The site on this DUF1818 family protein from an unclassified Synechococcus posed a mixed chemical problem. A binder had to satisfy the backbone hydrogen bonds of an exposed strand while covering an adjacent helical surface where hydrophobic and charged side chains lay close together. All structures were computed rather than measured, so every effect on binding is a prediction.

Target sequence: MHKGSGWRLGWDPTRSPFVALVGGETWALELTQEEWQAFVQGVQRLQQDMEAIASQLMAEESITLEQTFPALTLIASGSATAWGLYVQLHQGRRGEGFWPADVVPELCQALAQCFQEAL

Starting minibinder, 63 residues: PLESVLRVTITSPRNRDPRNRIRSLIGVARYPPGPPEIRPDEPPVEVDPEILRIVRLLVRRYQ

This is the structural model for those sequences.
């Protein structure tokens, strides 16, 4: 289990049916392998997209990127340099979670390290 | 890579009247990339050229 201010991540590919946990200080979602793969890949894509678009927006403009996978939806919303992350599971429990913009950079950094270790 | 659909919405605070606010819902990026789909039951979406350029940048990153 990895933790930071406002976020928690756990990943264990030997567990079943849930291989991962993602959450905040007061909430958590357990993820299946399919959900975990979508979450990791989706957050990385959203981060890269926000970085790519940052110079194209005026300072007062806001952007919403909604990325929909079969297993879950991720929504990044805010400015390109300060955006919150919303997650919604599609199947089973239909859980929801949210990380505010001041949490997201460290969360993304932690996820990038998890992705490297998974390879 | 996993299949996904990306929707982009950009909101400008300069137009504060909801009836006059310009909001562009633009672009669908698919993974894996495929040819454009034509959906006969959907009306054409009017797209700001600047927003279209931004969406094209994002789509290229998924190719």
């Amino acid at each position: 289990m990895h933790k930071g201010s406002g976020w928690r991540l756990g990943w264990d590919p030997t567990r079943s049916p849930f291989v991962a946990l993602v959450g905040g200080e007061t909430w958590a979602l357990e993820l299946t392998q399919e959900e975990w793969q979508a979450f990791v890949q989706g957050v990385q894509r959203l981060q890269q997209d926000m970085e790519a678009i940052a110079s194209q927006l005026m300072a007062e403009e806001s952007i919403t990127l909604e990325q929909t996978f079969p297993a879950l939806t991720l929504i990044a919303s805010g400015s390109a340099t300060a955006w919150g992350l919303y997650v919604q599971l599609h199947q089973g429990r239909r859980g929801e979670g949210f990380w505010p913009a001041d949490v997201v950079p460290e969360l993304c950094q932690a996820l990038a390290q998890c992705f490297q270790e998974a390879l | 890579p996993l299949e996904s659909v990306l929707r982009v919405t950009i909101t400008s605070p300069r137009n504060r009247d909801p009836r006059n606010r310009i909001r562009s819902l633009i672009g669908v990026a698919r993974y894996p990339p495929g040819p454009p789909e034509i959906r006969p039951d959907e009306p054409p979406v009017e797209v700001d050229p600047e927003i279209l350029r931004i969406v094209r940048l994002l789509v290229r990153r998924y190719q």

The binder's first strand paired with target S62, T64, E66 and T68, while its helix lay against the target's helical stretch from R45 to Q56. Each step applied replacements to the incumbent, the best design up to that point, and was compared with it.

## Step 1: Y31 and E50

Y31→L + E50→A was predicted to be neutral. In the binder's second strand, leucine packed against target R45 as tyrosine had, suggesting that the ring was dispensable. Helix residue E50 had only grazed target Q56, and alanine made no lasting contact. Binder L6 also lost its packing with target Q67.

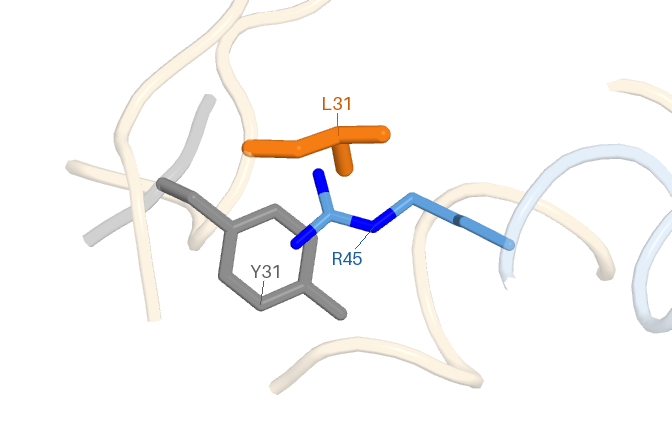
Y31→L beside target R45, with the old side chain gray, the new one orange and the target blue. Dashes in these pictures mark polar contacts in a single prediction; the text goes by what most predictions agree on, which may be fewer bonds.

## Step 2: L2 and V8

L2→W + V8→Y ranked far lower, and the variant could not be placed reliably. Loop residue L2 had nestled among target Q37, A38, Q41 and F69, while strand residue V8 rested on target L65. Either aromatic ring may have been too bulky.

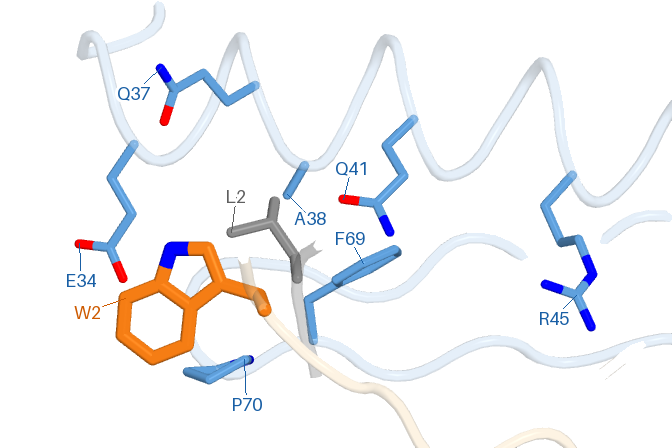
L2→W among target Q37, A38, Q41 and F69.

## Step 3: P13 and I54

P13→S + I54→A left the ranking essentially unchanged. In the loop, serine exchanged proline's packing on target E60 for a hydrogen bond to its backbone. In the helix, alanine still reached target I53 and Q56, although binder R53 lost its hydrogen bond to Q56.

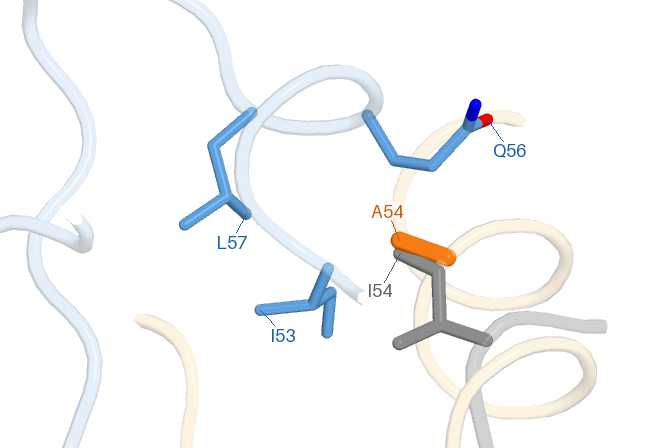
I54→A beside target I53, Q56 and L57.

## Step 4: I54 and R61

The prediction for I54→A + R61→M was also neutral. Alanine behaved as before, with the same hydrogen bond lost, and methionine preserved the helix's contact with target A52. Binder R14 gained packing on target E60. Retained packing may explain the tolerance.

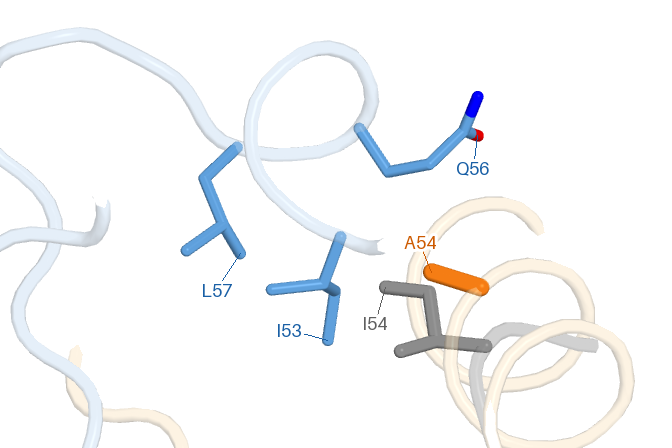
I54→A facing target I53, Q56 and L57.

## Step 5: T11 and Y62

T11→K + Y62→Q ranked level with the incumbent, still the starting design. Position 11 paired with target S62 through its backbone, which lysine could do equally well. At the helix end, glutamine kept tyrosine's hydrogen bond to target D49 but gave up its packing on R45 and D49.

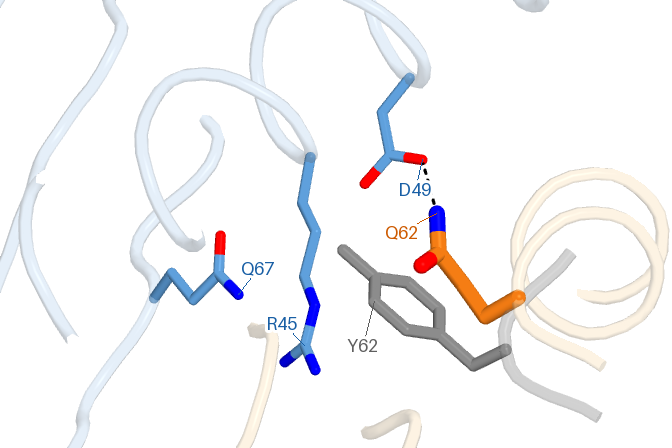
Y62→Q near target R45, D49 and Q67.

## Step 6: R14 and P44

R14→E + P44→G was computed to be favorable and became the incumbent. Both positions lay in loops. R14 had brushed target M58, whereas glutamate had no stable partner, and position 44 had none before or after. Binder L6 lost its packing on target Q67. These contacts did not explain the gain, and neither replacement could be credited alone.

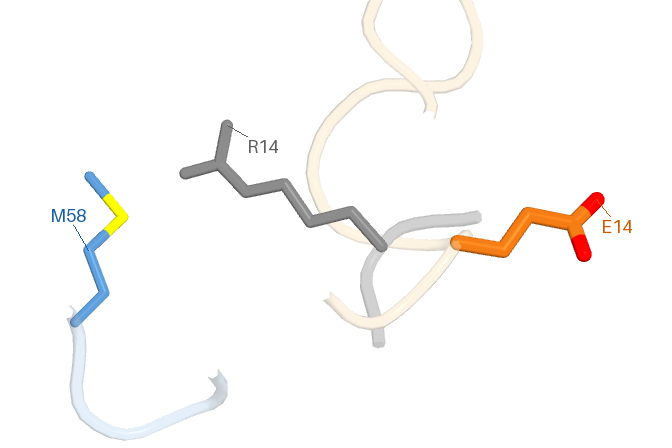
R14→E near target M58.

## Step 7: L6

L6→F was expected to reduce affinity. Leucine in this strand position had only skimmed the target, whereas phenylalanine packed on target L65 and Q67, and binder R7 gained a salt bridge to target E66. The added contacts left the decline unexplained, although the ring may have crowded the interface.

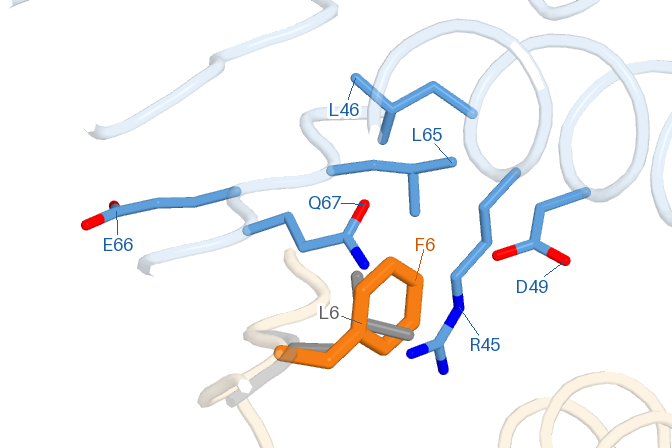
L6→F among target D49, L65, E66 and Q67.

## Step 8: L2

L2→F was inferior by the score. Phenylalanine retained target Q37 and F69 and reached E34, but lost leucine's packing on A38 and Q41 and the backbone hydrogen bond to Q41. A branched aliphatic side chain apparently fitted this recess better than a flat ring.

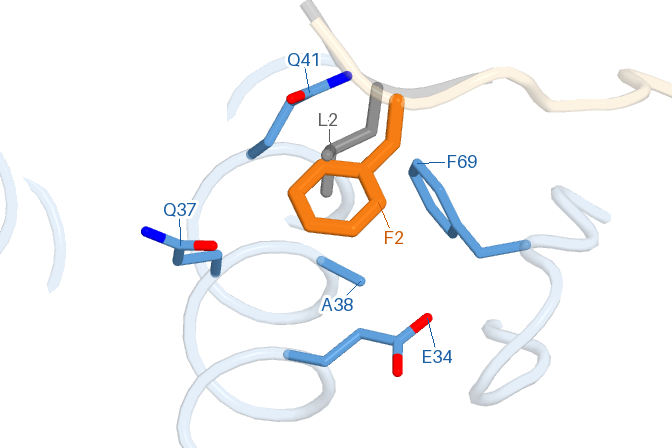
L2→F among target E34, Q37, A38, Q41 and F69.

## Step 9: S4 and I10

S4→T + I10→Y was predicted to be strongly deleterious, leaving no dependable model of the complex. Within the pairing strand, S4 had hydrogen-bonded to target Q67 and touched F69, while I10 packed against target L57 and I63. Extra bulk at either position could have disturbed the pairing.

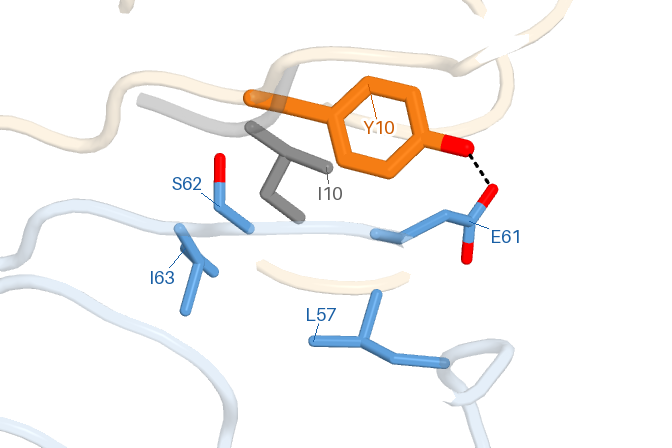
I10→Y beside target L57, E61, S62 and I63.

## Step 10: V8 and R16

V8→L + R16→V ranked lower. Leucine reached target I63 as well as L65, and valine brought the previously unengaged loop position 16 against target M58 and E60. More packing again accompanied a poorer result, and the contacts did not identify the cause.

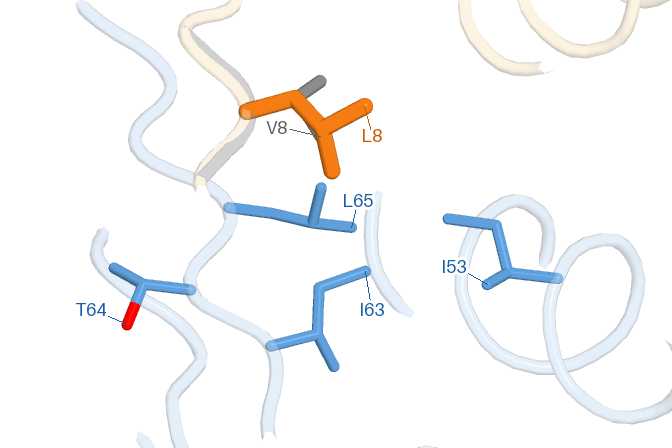
V8→L near target I53, I63, T64 and L65.

## Step 11: V8 and R16 again

V8→Y + R16→M was computed to be highly unfavorable, with no credible bound arrangement. V8 had lain against target L65, whereas R16 lacked a regular partner. Both variants carrying Y8 had now fared badly, which suggested, without isolating the effect, that tyrosine did not fit there.

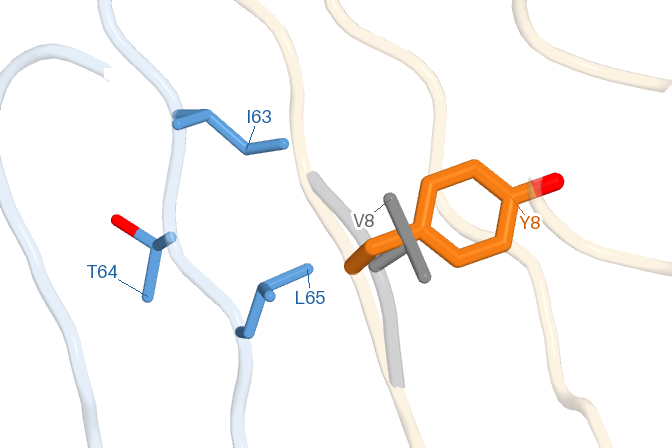
V8→Y beside target I63, T64 and L65.

## Step 12: I10

I10→E was predicted to be deleterious. Glutamate abandoned isoleucine's packing on target L57 and I63 and merely grazed S62, probably because a carboxylate is costly to bury among hydrocarbons. Binder P13 and I54 lost packing on target E60 and Q56, respectively. New contacts from binder L2, S4 and L6 did not compensate.

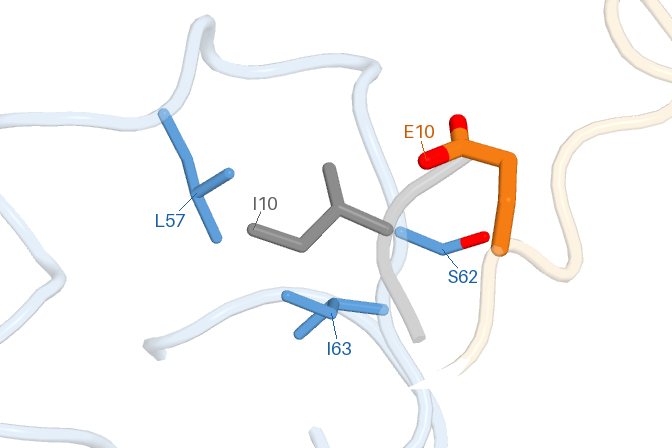
I10→E near target L57, S62 and I63.

## Step 13: V5

V5→Q was expected to leave affinity about the same. Both residues paired with target T68 through the backbone, so the side chain seemed to matter little. The incumbent was retained.

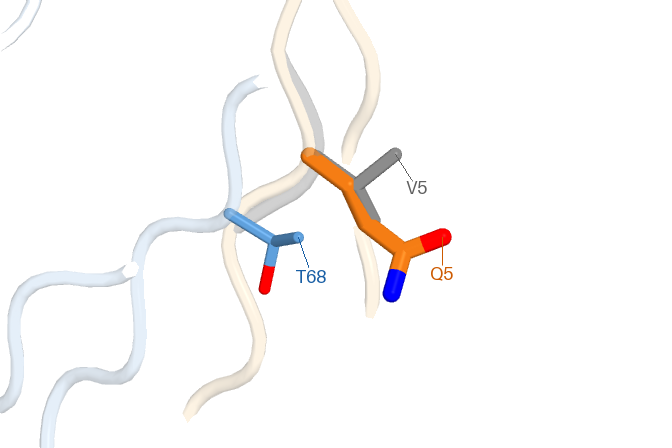
V5→Q opposite target T68.

## Step 14: V8 and R61

V8→Q + R61→M was far inferior by the score, and its placement was uncertain. Glutamine introduced a polar amide where valine had met target L65. Methionine removed the charge of R61, which in this incumbent formed a salt bridge with target D49. Since M61 had been tolerated in step 4, position 8 was the likelier cause, though the backgrounds differed.

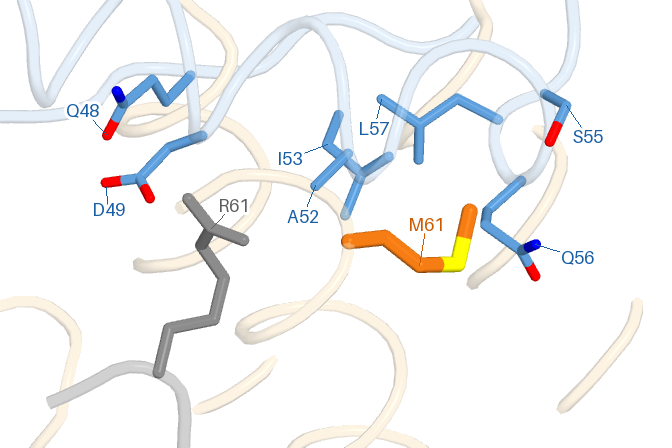
R61→M near target D49, A52 and I53, with the variant superimposed on the earlier design's pose.

## Step 15: N15 and Y62

N15→V + Y62→F was expected to enhance affinity, and both replacements were carried forward. Loop residue N15 had made no persistent contact, whereas valine packed on target M58. Phenylalanine kept tyrosine's packing on target R45 and added contact with Q67 and a backbone hydrogen bond to R45. Better nonpolar packing at either site could have produced the gain.

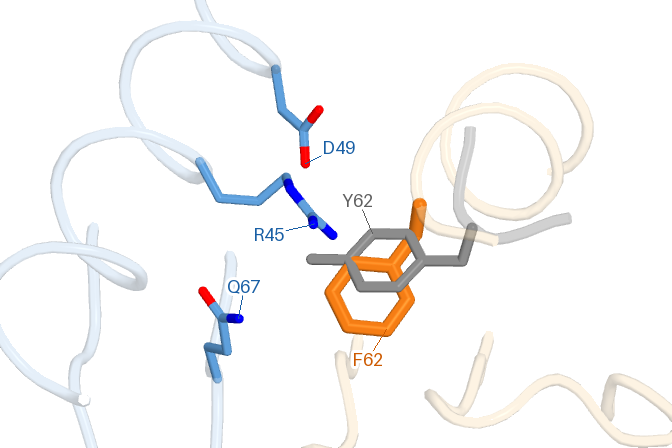
Y62→F beside target R45, D49 and Q67.

## Step 16: V5 and L58

V5→Y + L58→V ranked below the new incumbent. Tyrosine preserved the backbone pairing with target T68, and valine in the helix still touched target D49 and I53. Binder R16, however, lost the packing on target M58 and salt bridge to E61 that it made in the incumbent. The shorter valine may have filled its space less well, but the two replacements were not separated.

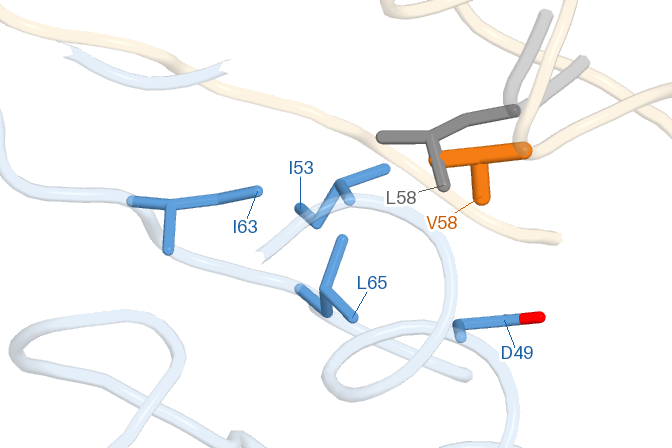
L58→V among target D49, I53, I63 and L65.

## Step 17: E14

E14→R ranked far higher and was kept. Where glutamate had lacked a stable contact, arginine formed a salt bridge with target E61, packed on M58 and hydrogen-bonded to the backbone of Q56. Binder R16 relinquished M58 and E61, and binder F62 lost its hydrogen bond to target R45. A long cationic side chain plausibly suited this acidic target loop. The reversal hinted that P44→G had driven step 6, although arginine may have become useful only alongside the later replacements, having scarcely engaged the target at the start.

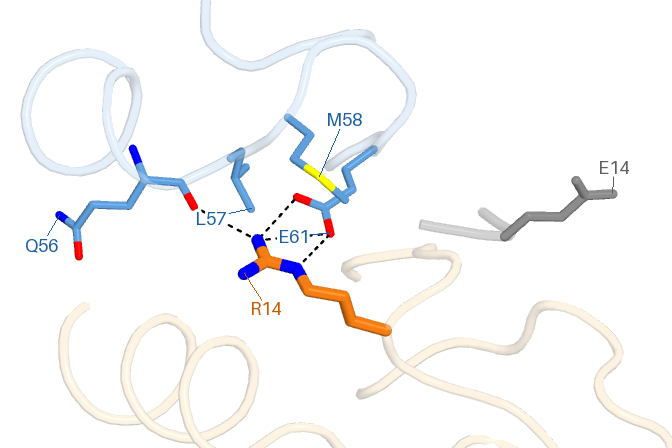
E14→R near target Q56, L57, M58 and E61, with the old binder superimposed on the new pose.

## The resulting design

The design from step 17 was the best overall and ranked far above the start, from which it differed by N15→V + P44→G + Y62→F.

Final sequence: PLESVLRVTITSPRVRDPRNRIRSLIGVARYPPGPPEIRPDEPGVEVDPEILRIVRLLVRRFQ

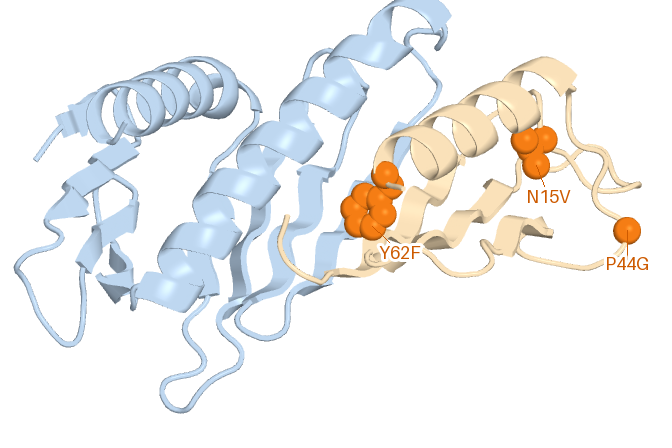
The final complex, with the target pale blue, the binder pale orange and side chains differing from the start as orange spheres.

The predictions favored a binder strand paired with the target through the backbones of positions 5, 7, 9 and 11, with latitude in the side chains at 5 and 11. They favored aliphatic residues of matched size: leucine at 2 beside target A38 and F69, leucine at 6 and valine at 8 on target L65, and isoleucine at 10 against target L57 and I63.

In the following loop, the preferred design placed arginine at 14 against target E61 and valine at 15 on target M58. Its helix covered target I53 with I54 and L58, paired R61 with target D49 and laid F62 on target R45, although positions 54, 61 and 62 had tolerated other residues. The predictions argued against aromatic rings at 2 and 6 and a negative charge at 10 or, in the final background, 14. On the less direct evidence of paired replacements, they also disfavored larger or polar residues at 8, tyrosine at 10 and a shorter side chain at 58.